User: The target is a bacterial methylated-DNA--protein-cysteine methyltransferase, a DNA repair protein, and the binder is an 80-residue minibinder.

Target sequence: MYFHIMQKIQTYNSPLGNLTLVSNGIALTGIWFEKQKPLQHIFKLPHEVCNLPIFDDTKRWLDIYFEGDVPNFTPLLCPEGTHFRQQVWNYLLQIPYGKTTTYGALAKKMALHLQKQKMSAQAIGGAVGHNPIPIIIPCHRVIGTNGTMIGYASGIWRKEFLLELESKK

Starting design: MDFEEPYDKIQENTKDEDDLIYFEIALYNDMSAEEIRESLGGEAADIVLAFFDELEENGDRDGFIEFLDEKIEKELEEDQ

Predicted complex (target, then binder):
């Protein structure tokens, strides 16, 4: 019996540039923008470019989203990360289309969830920054206290694009 | 490799929690120098950019990310 897991890969052409979609065969595990460093490591590991139902679902979701509509489903997601980070990503998924929240508000939600009096803003920033499935897990909807963008994967312009797209609906 | 001194310097030169979040996002997402200056401003941006240049020259970026993740994880284990 083998224990090696071959990563499944598909590409998607988007207004934000080419996206690399990554799956474990069943669920989506990653979306990477061009030239992100994790792509270099992914391509050095065993991988296969292929068609899968999860990629069909993901492409359908992205088509609806980039047309300016609100998808009424979510592809099956399996983002890898610590338990803490997965909890933060679950809260990100609850931020409605066209709405934003702050890193401070997320920190308060996480503090309450973990039954702590206080939560580190840096822990929240780290979790949001390590989001392996951007766009679908909507880290672009988290902004700074005064409405500042702070940052986004491979450029703030992508975050600005996503927020502007969502504001038109 | 010892990352404590540069990390302490960054914390000392950030004005608020938003600046610390900027630093982490910039570290993880390969933000340009122009974007970092726009986001952090003056002295904080200069310190962060000099540090990122040092990480690149030494090939230490992944090592520092591990250091930072361990530091944050330890702080999460320490109570309120």
């Amino acid at each position: 019996m083998y224990f090696h897991i071959m990563q499944k890969i598909q590409t998607y052409n988007s207004p934000l540039g080419n996206l690399t979609l990554v799956s474990n065969g069943i669920a989506l595990t990653g979306i990477w923008f061009e030239k992100q460093k994790p792509l270099q490591h992914i391509f050095k590991l065993p991988h296969e470019v292929c068609n899968l139902p999860i990629f069909d679902d993901t492409k359908r979701w992205l088509d609806i989203y980039f047309e300016g509509d609100v998808p009424n489903f979510t592809p099956l997601l399996c983002p890898e990360g610590t338990h803490f980070r997965q909890q933060v990503w679950n809260y990100l998924l609850q931020i409605p289309y066209g709405k934003t929240t702050t890193y401070g508000a997320l920190a308060k939600k996480m503090a309450l969830h973990l039954q702590k009096q206080k939560m580190s803003a840096q822990a929240i920033g780290g979790a949001v920054g390590h989001n392996p499935i951007p766009i679908i897990i909507p880290c672009h909807r988290v902004i700074g206290t005064n409405g500042t963008m702070i940052g986004y994967a491979s450029g703030i312009w992508r975050k600005e694009f996503l927020l502007e797209l969502e504001s038109k609906k | 490799m010892d990352f404590e001194e540069p990390y302490d310097k960054i914390q000392e030169n950030t004005k608020d929690e938003d600046d610390l979040i900027y630093f982490e996002i910039a570290l993880y997402n390969d933000m340009s120098a122009e974007e970092i200056r726009e986001s952090l401003g003056g002295e904080a941006a200069d310190i962060v950019l000099a540090f990122f240049d040092e990480l690149e020259e030494n090939g230490d970026r992944d090592g520092f990310i591990e250091f930072l993740d361990e530091k944050i994880e330890k702080e999460l284990e320490e109570d309120q």

How does the binder sit?

Model: Its second helix lies along the target's helix from Ala121 to His130 and reaches the loops around Thr145 and Ile150. Its fifth helix meets the target's Phe84, Arg85 and Ala123. Nothing here comes from an assay: all structures and effects on binding are a model's predictions. Each design is compared with the baseline, the best so far, initially the starting design.

User: What happens if the binder's Tyr28 goes to His, Asn29 to Met and Arg61 to Glu?

Model: Predicted affinity is lower. In the baseline, Tyr28 rests on the target's Gly126, Gly129 and His130, Asn29 makes a backbone hydrogen bond with its Ser154, and Arg61 sits near its similarly charged Lys37. The new design cannot be placed reliably, so its contacts offer no explanation.

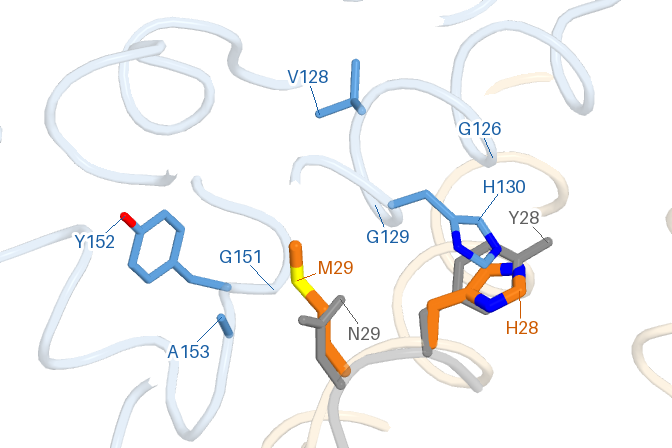
Asn29 to Met and Tyr28 to His near the target's Gly129, His130 and Tyr152, with old side chains gray, new ones orange and target residues blue. These views use one predicted model apiece and draw its polar contacts as dashes; the description keeps to bonds found in a majority of the models.

User: And Glu35 to Leu, Asp69 to Tyr and Glu78 to Thr?

Model: Predicted affinity is much lower. Glu35 normally hydrogen-bonds to the backbone of the target's Ile156, Asp69 forms a salt bridge with its Arg85, and Glu78 only grazes its Lys116. Losing the first two interactions could be costly, but the new binding position is too uncertain to tell.

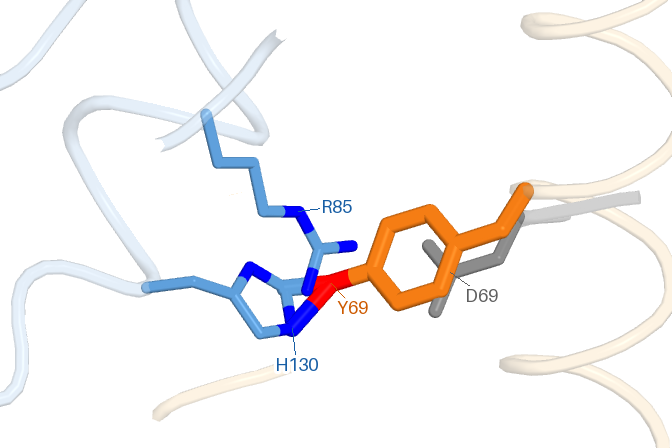
Asp69 to Tyr beside the target's Arg85 and His130.

User: What about Leu20 to Ala, Tyr22 to His and Glu24 to Asp?

Model: This design has lower predicted affinity. Ala20 and His22 keep the old contacts with the target's Gln122 and Ile150, respectively. The shorter Asp24 touches the target's Gln122 and Gly125 but loses the hydrogen bond to its Gly126 backbone. The binder's Tyr7 also loses its bond to Gln122. No single mutation can be blamed.

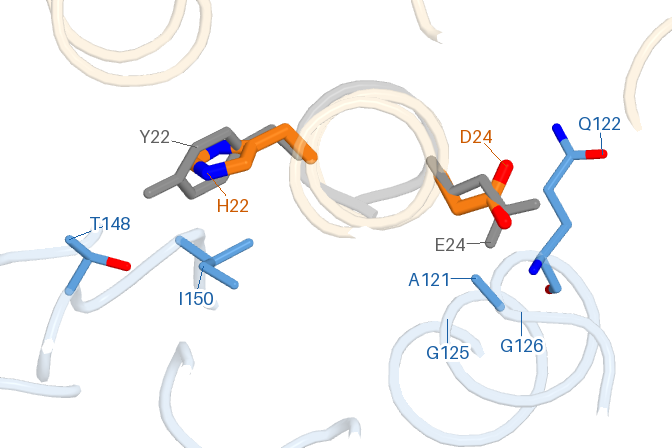
Glu24 to Asp and Tyr22 to His near the target's Gln122, Gly126 and Ile150.

User: How does a design with Asp18 to Glu, Ile25 to Glu and Met31 to Glu fare?

Model: Its predicted affinity is lower. In the baseline, Asp18 hydrogen-bonds to the target's Thr145, Ile25 touches its Gly151, and Met31 touches Gly151 and Ile156. Putting two charges against that largely nonpolar patch may be unfavorable, though no dependable model of the complex emerges to confirm it.

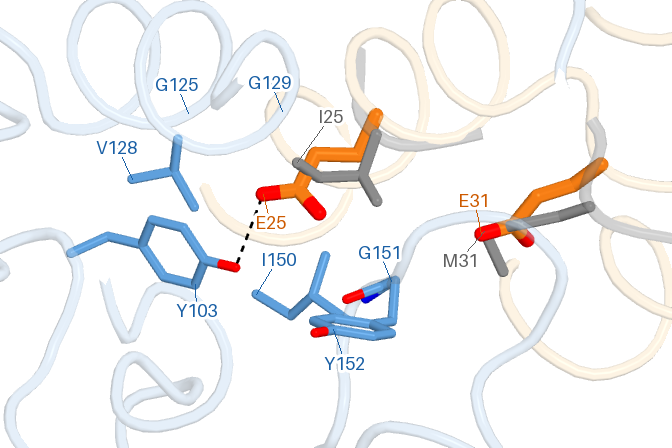
Ile25 to Glu and Met31 to Glu near the target's Ile150, Gly151 and Tyr152.

User: What does Glu38 to Lys do alone?

Model: Predicted affinity stays about the same. Neither side chain makes lasting contact with the target, which probably explains why reversing the charge matters so little. The baseline keeps Glu38.

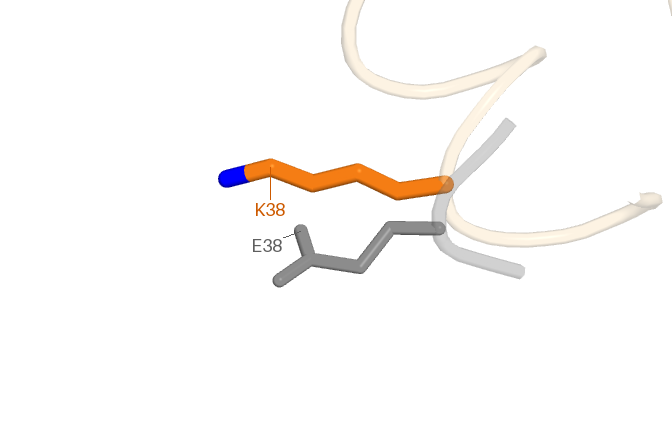
Glu38 to Lys, with no target residue close enough to draw.

User: How about Ile21 to Met, Glu24 to Phe and Ile25 to Ala?

Model: Together they give lower predicted affinity. Met21 keeps the target's Tyr103 and Ala121 but trades Gly125 and Ile150 for Ala107 and Ile124. Phe24 lies against the target's Ala121, Gln122 and Gly125 without the old hydrogen bond, and Ala25 moves from its Gly151 to Tyr103 and Gly125. The whole binder shifts, suggesting that the reshaped helix face fits less well.

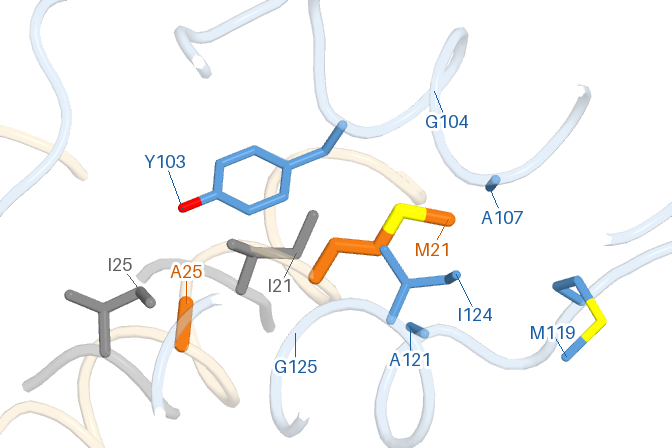
Ile21 to Met and Ile25 to Ala near the target's Tyr103, Ala121 and Gly125.

User: And Glu17 to Lys, Tyr22 to Phe and Asp30 to Gly?

Model: Again, predicted affinity is lower. Lys17 still touches the target's Ala121 and Phe22 its Ile150, but Gly30 gives up the salt bridge to its Lys37. The hydrogen bonds from the binder's Tyr7 and Glu24 disappear too. These polar losses may contribute, but the mutations' effects cannot be separated.

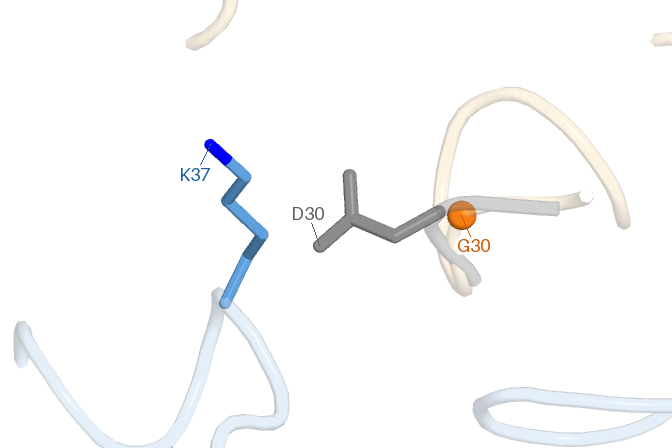
Asp30 to Gly beside the target's Lys37.

User: What if only Ile25 changes, to Asn?

Model: There is little change in predicted affinity. Contact with the target's Gly151 gives way to a hydrogen bond with its Gly125 backbone. Elsewhere, the binder's Glu17 gains a hydrogen bond and Glu24 loses one. The exchanges seem to balance, and Ile25 stays.

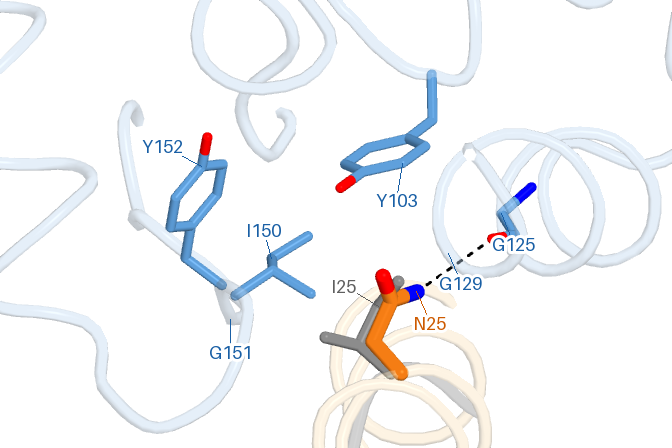
Ile25 to Asn near the target's Gly125 and Gly151.

User: And Asp18 to Glu by itself?

Model: Predicted affinity is higher, and this design becomes the baseline. Glu18 keeps both hydrogen bonds to the target's Thr145 and adds packing against Gly144, Thr145 and Ile150, although the binder's Ile21 loses touch with Ile150. The extra methylene probably lets the acid settle against the loop. This also suggests that the earlier triple-glutamate design suffers at position 25 or 31.

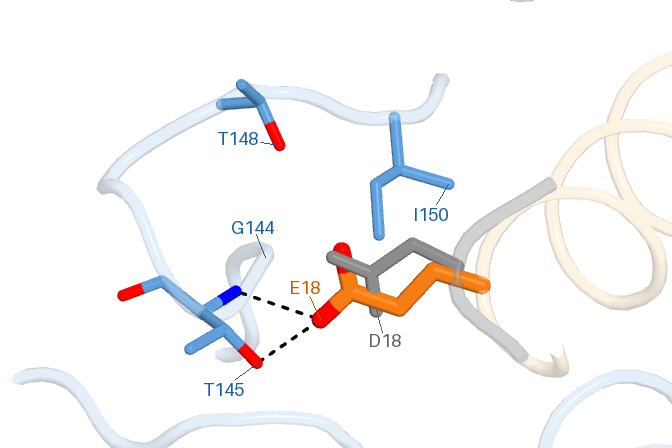
Asp18 to Glu beside the target's Gly144, Thr145 and Ile150.

User: With Glu18 in place, what does Tyr22 to Asn do?

Model: It leaves predicted affinity essentially unchanged. Asn22 touches the target's Ile150 just as Tyr22 does, so the aromatic ring appears dispensable. The baseline keeps Tyr22.

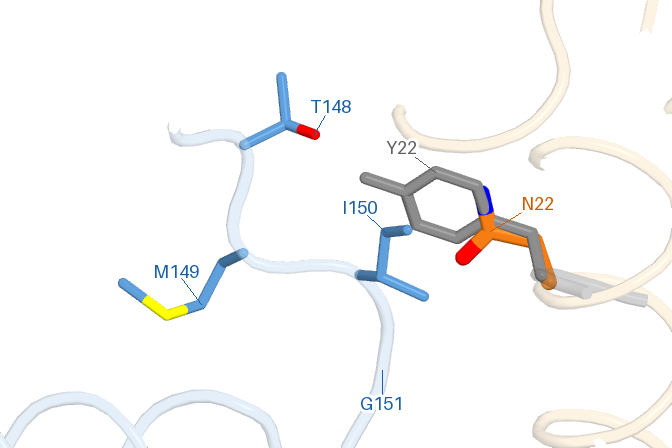
Tyr22 to Asn beside the target's Ile150.

User: What about Glu18 to Lys?

Model: Predicted affinity is far lower. Lys18 has no stable contact with the target, so the packing and both bonds to its Thr145 vanish. The binder's Tyr7 and Glu24 also lose their hydrogen bonds. The loop seems to need an acceptor, which Asp and Glu supply and lysine's positively charged amine cannot.

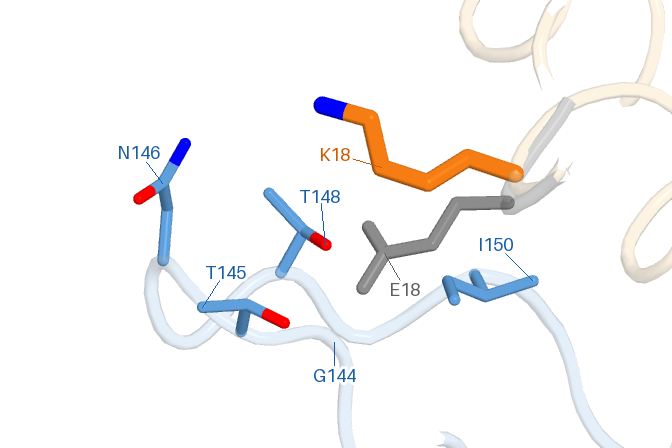
Glu18 to Lys near the target's Gly144, Thr145 and Ile150.

User: How do Ile21 to Ala, Ile25 to Asn and Glu38 to Lys do together?

Model: The result is much lower predicted affinity. Ala21 keeps the target's Ala121 but loses Tyr103 and Gly125, Asn25 moves from its Gly151 to Gly129, and Lys38 stays clear. The binder's Glu24 and Tyr28 both leave the target's Gly126. The mutations at 25 and 38 are each neutral in the starting design, so Ala21 is the likely cause, perhaps in combination with Asn25.

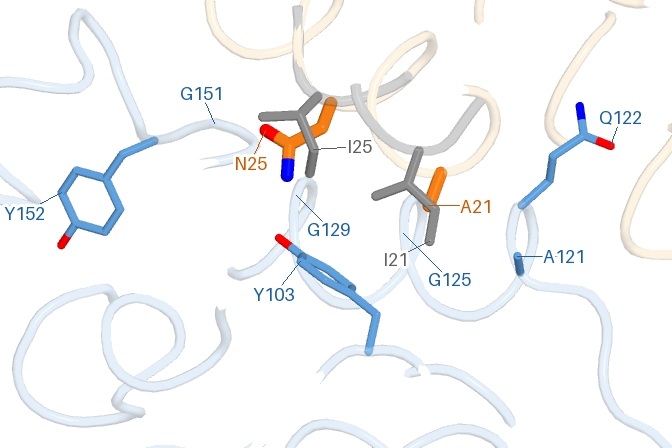
Ile25 to Asn and Ile21 to Ala near the target's Tyr103, Ala121 and Gly129.

User: And Ile21 to Ala and Ile25 to Asn with Glu35 to Asp?

Model: Here too, predicted affinity is far lower. Ala21 touches only the target's Tyr103, and Asn25 touches its Gly129 and Gly151. Asp35 still meets the target's Ile156 but loses the hydrogen bond. Both designs that replace this isoleucine pair with Ala and Asn suggest that the helix needs nonpolar bulk here.

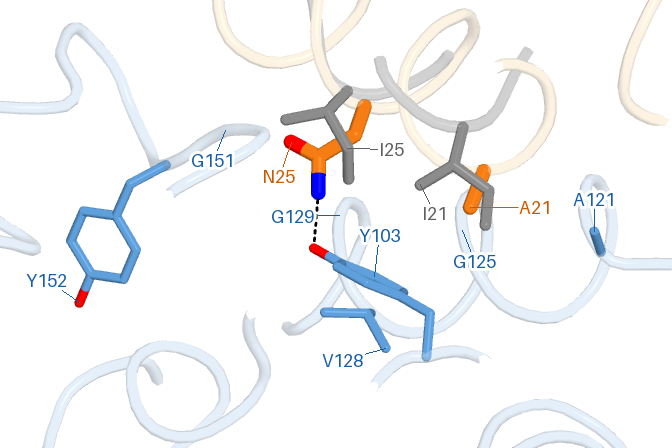
Ile25 to Asn and Ile21 to Ala near the target's Tyr103, Gly129 and Gly151.

User: What about Glu24 to Val, Tyr28 to Ile and Lys74 to Glu?

Model: Predicted affinity is much higher, making this the new baseline. Val24 gives up the hydrogen bond to the target's Gly126 and fits against Gln122 and Gly125. Ile28 keeps the tyrosine's contacts with the target's Gly126, Gly129 and His130, while position 74 remains out of contact. The binder's Gln11 gains a hydrogen bond to the target's Gln122, and Glu17 a salt bridge to its Lys118. Glycines leave the target's helix surface shallow, which plausibly suits compact nonpolar side chains, but no one mutation can take the credit.

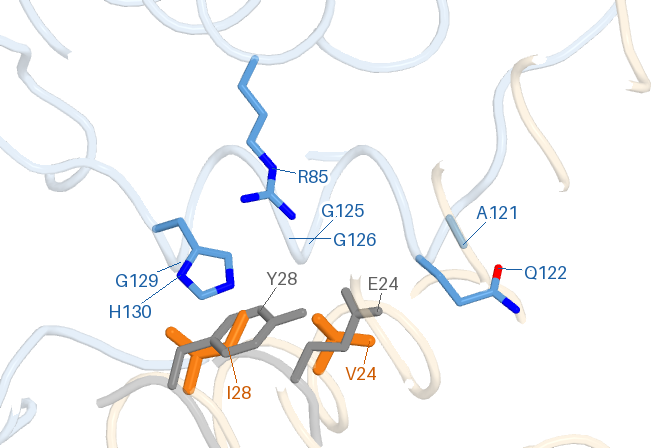
Tyr28 to Ile and Glu24 to Val along the target's Gln122, Gly125, Gly126 and His130.

User: And from there, Leu76 to Ala?

Model: That makes predicted affinity much lower. The backbone hydrogen bond to the target's Lys116 survives, but packing against its Phe84 and Ala123 is lost. Leucine probably anchors the fifth helix on a nonpolar patch that alanine is too short to reach.

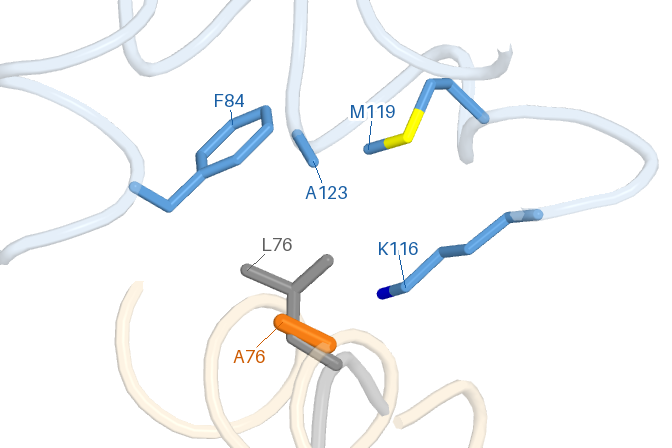
Leu76 to Ala near the target's Phe84, Lys116 and Ala123.

User: Which design is best overall?

Model: The one carrying Asp18 to Glu, Glu24 to Val, Tyr28 to Ile and Lys74 to Glu. Its predicted affinity is much higher than the starting design's, and its interface is modelled with confidence.

Final design: MDFEEPYDKIQENTKDEEDLIYFVIALINDMSAEEIRESLGGEAADIVLAFFDELEENGDRDGFIEFLDEKIEEELEEDQ

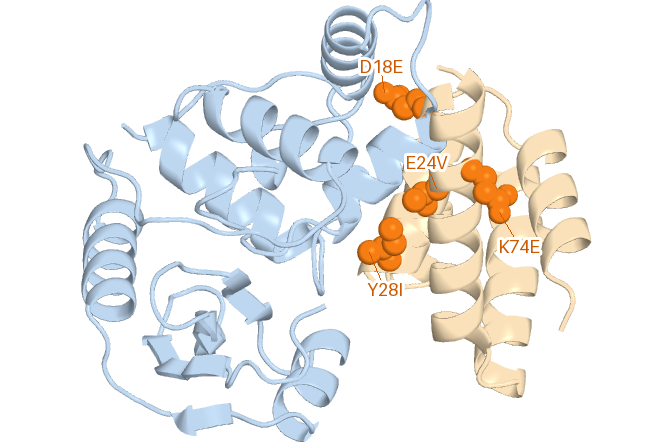
The final complex, with the target pale blue, the binder pale orange and side chains that differ from the start as orange spheres.

User: What does this target want from a binder?

Model: The predictions favor an acid at binder position 18, preferably Glu, to hydrogen-bond with the target's Thr145, and Leu76 to cover its Phe84 and Ala123. They also favor a branched, nonpolar face of Ile21, Val24, Ile25 and Ile28 against the target's Tyr103 and glycine-rich helix, though that evidence comes from combined mutations. Glu35 and Asp69 make polar contacts that seem worth keeping, while positions 22 and 38 appear more forgiving.

They argue against Lys at 18, Ala at 76, Ala21 paired with Asn25 and, less certainly, acids at both 25 and 31.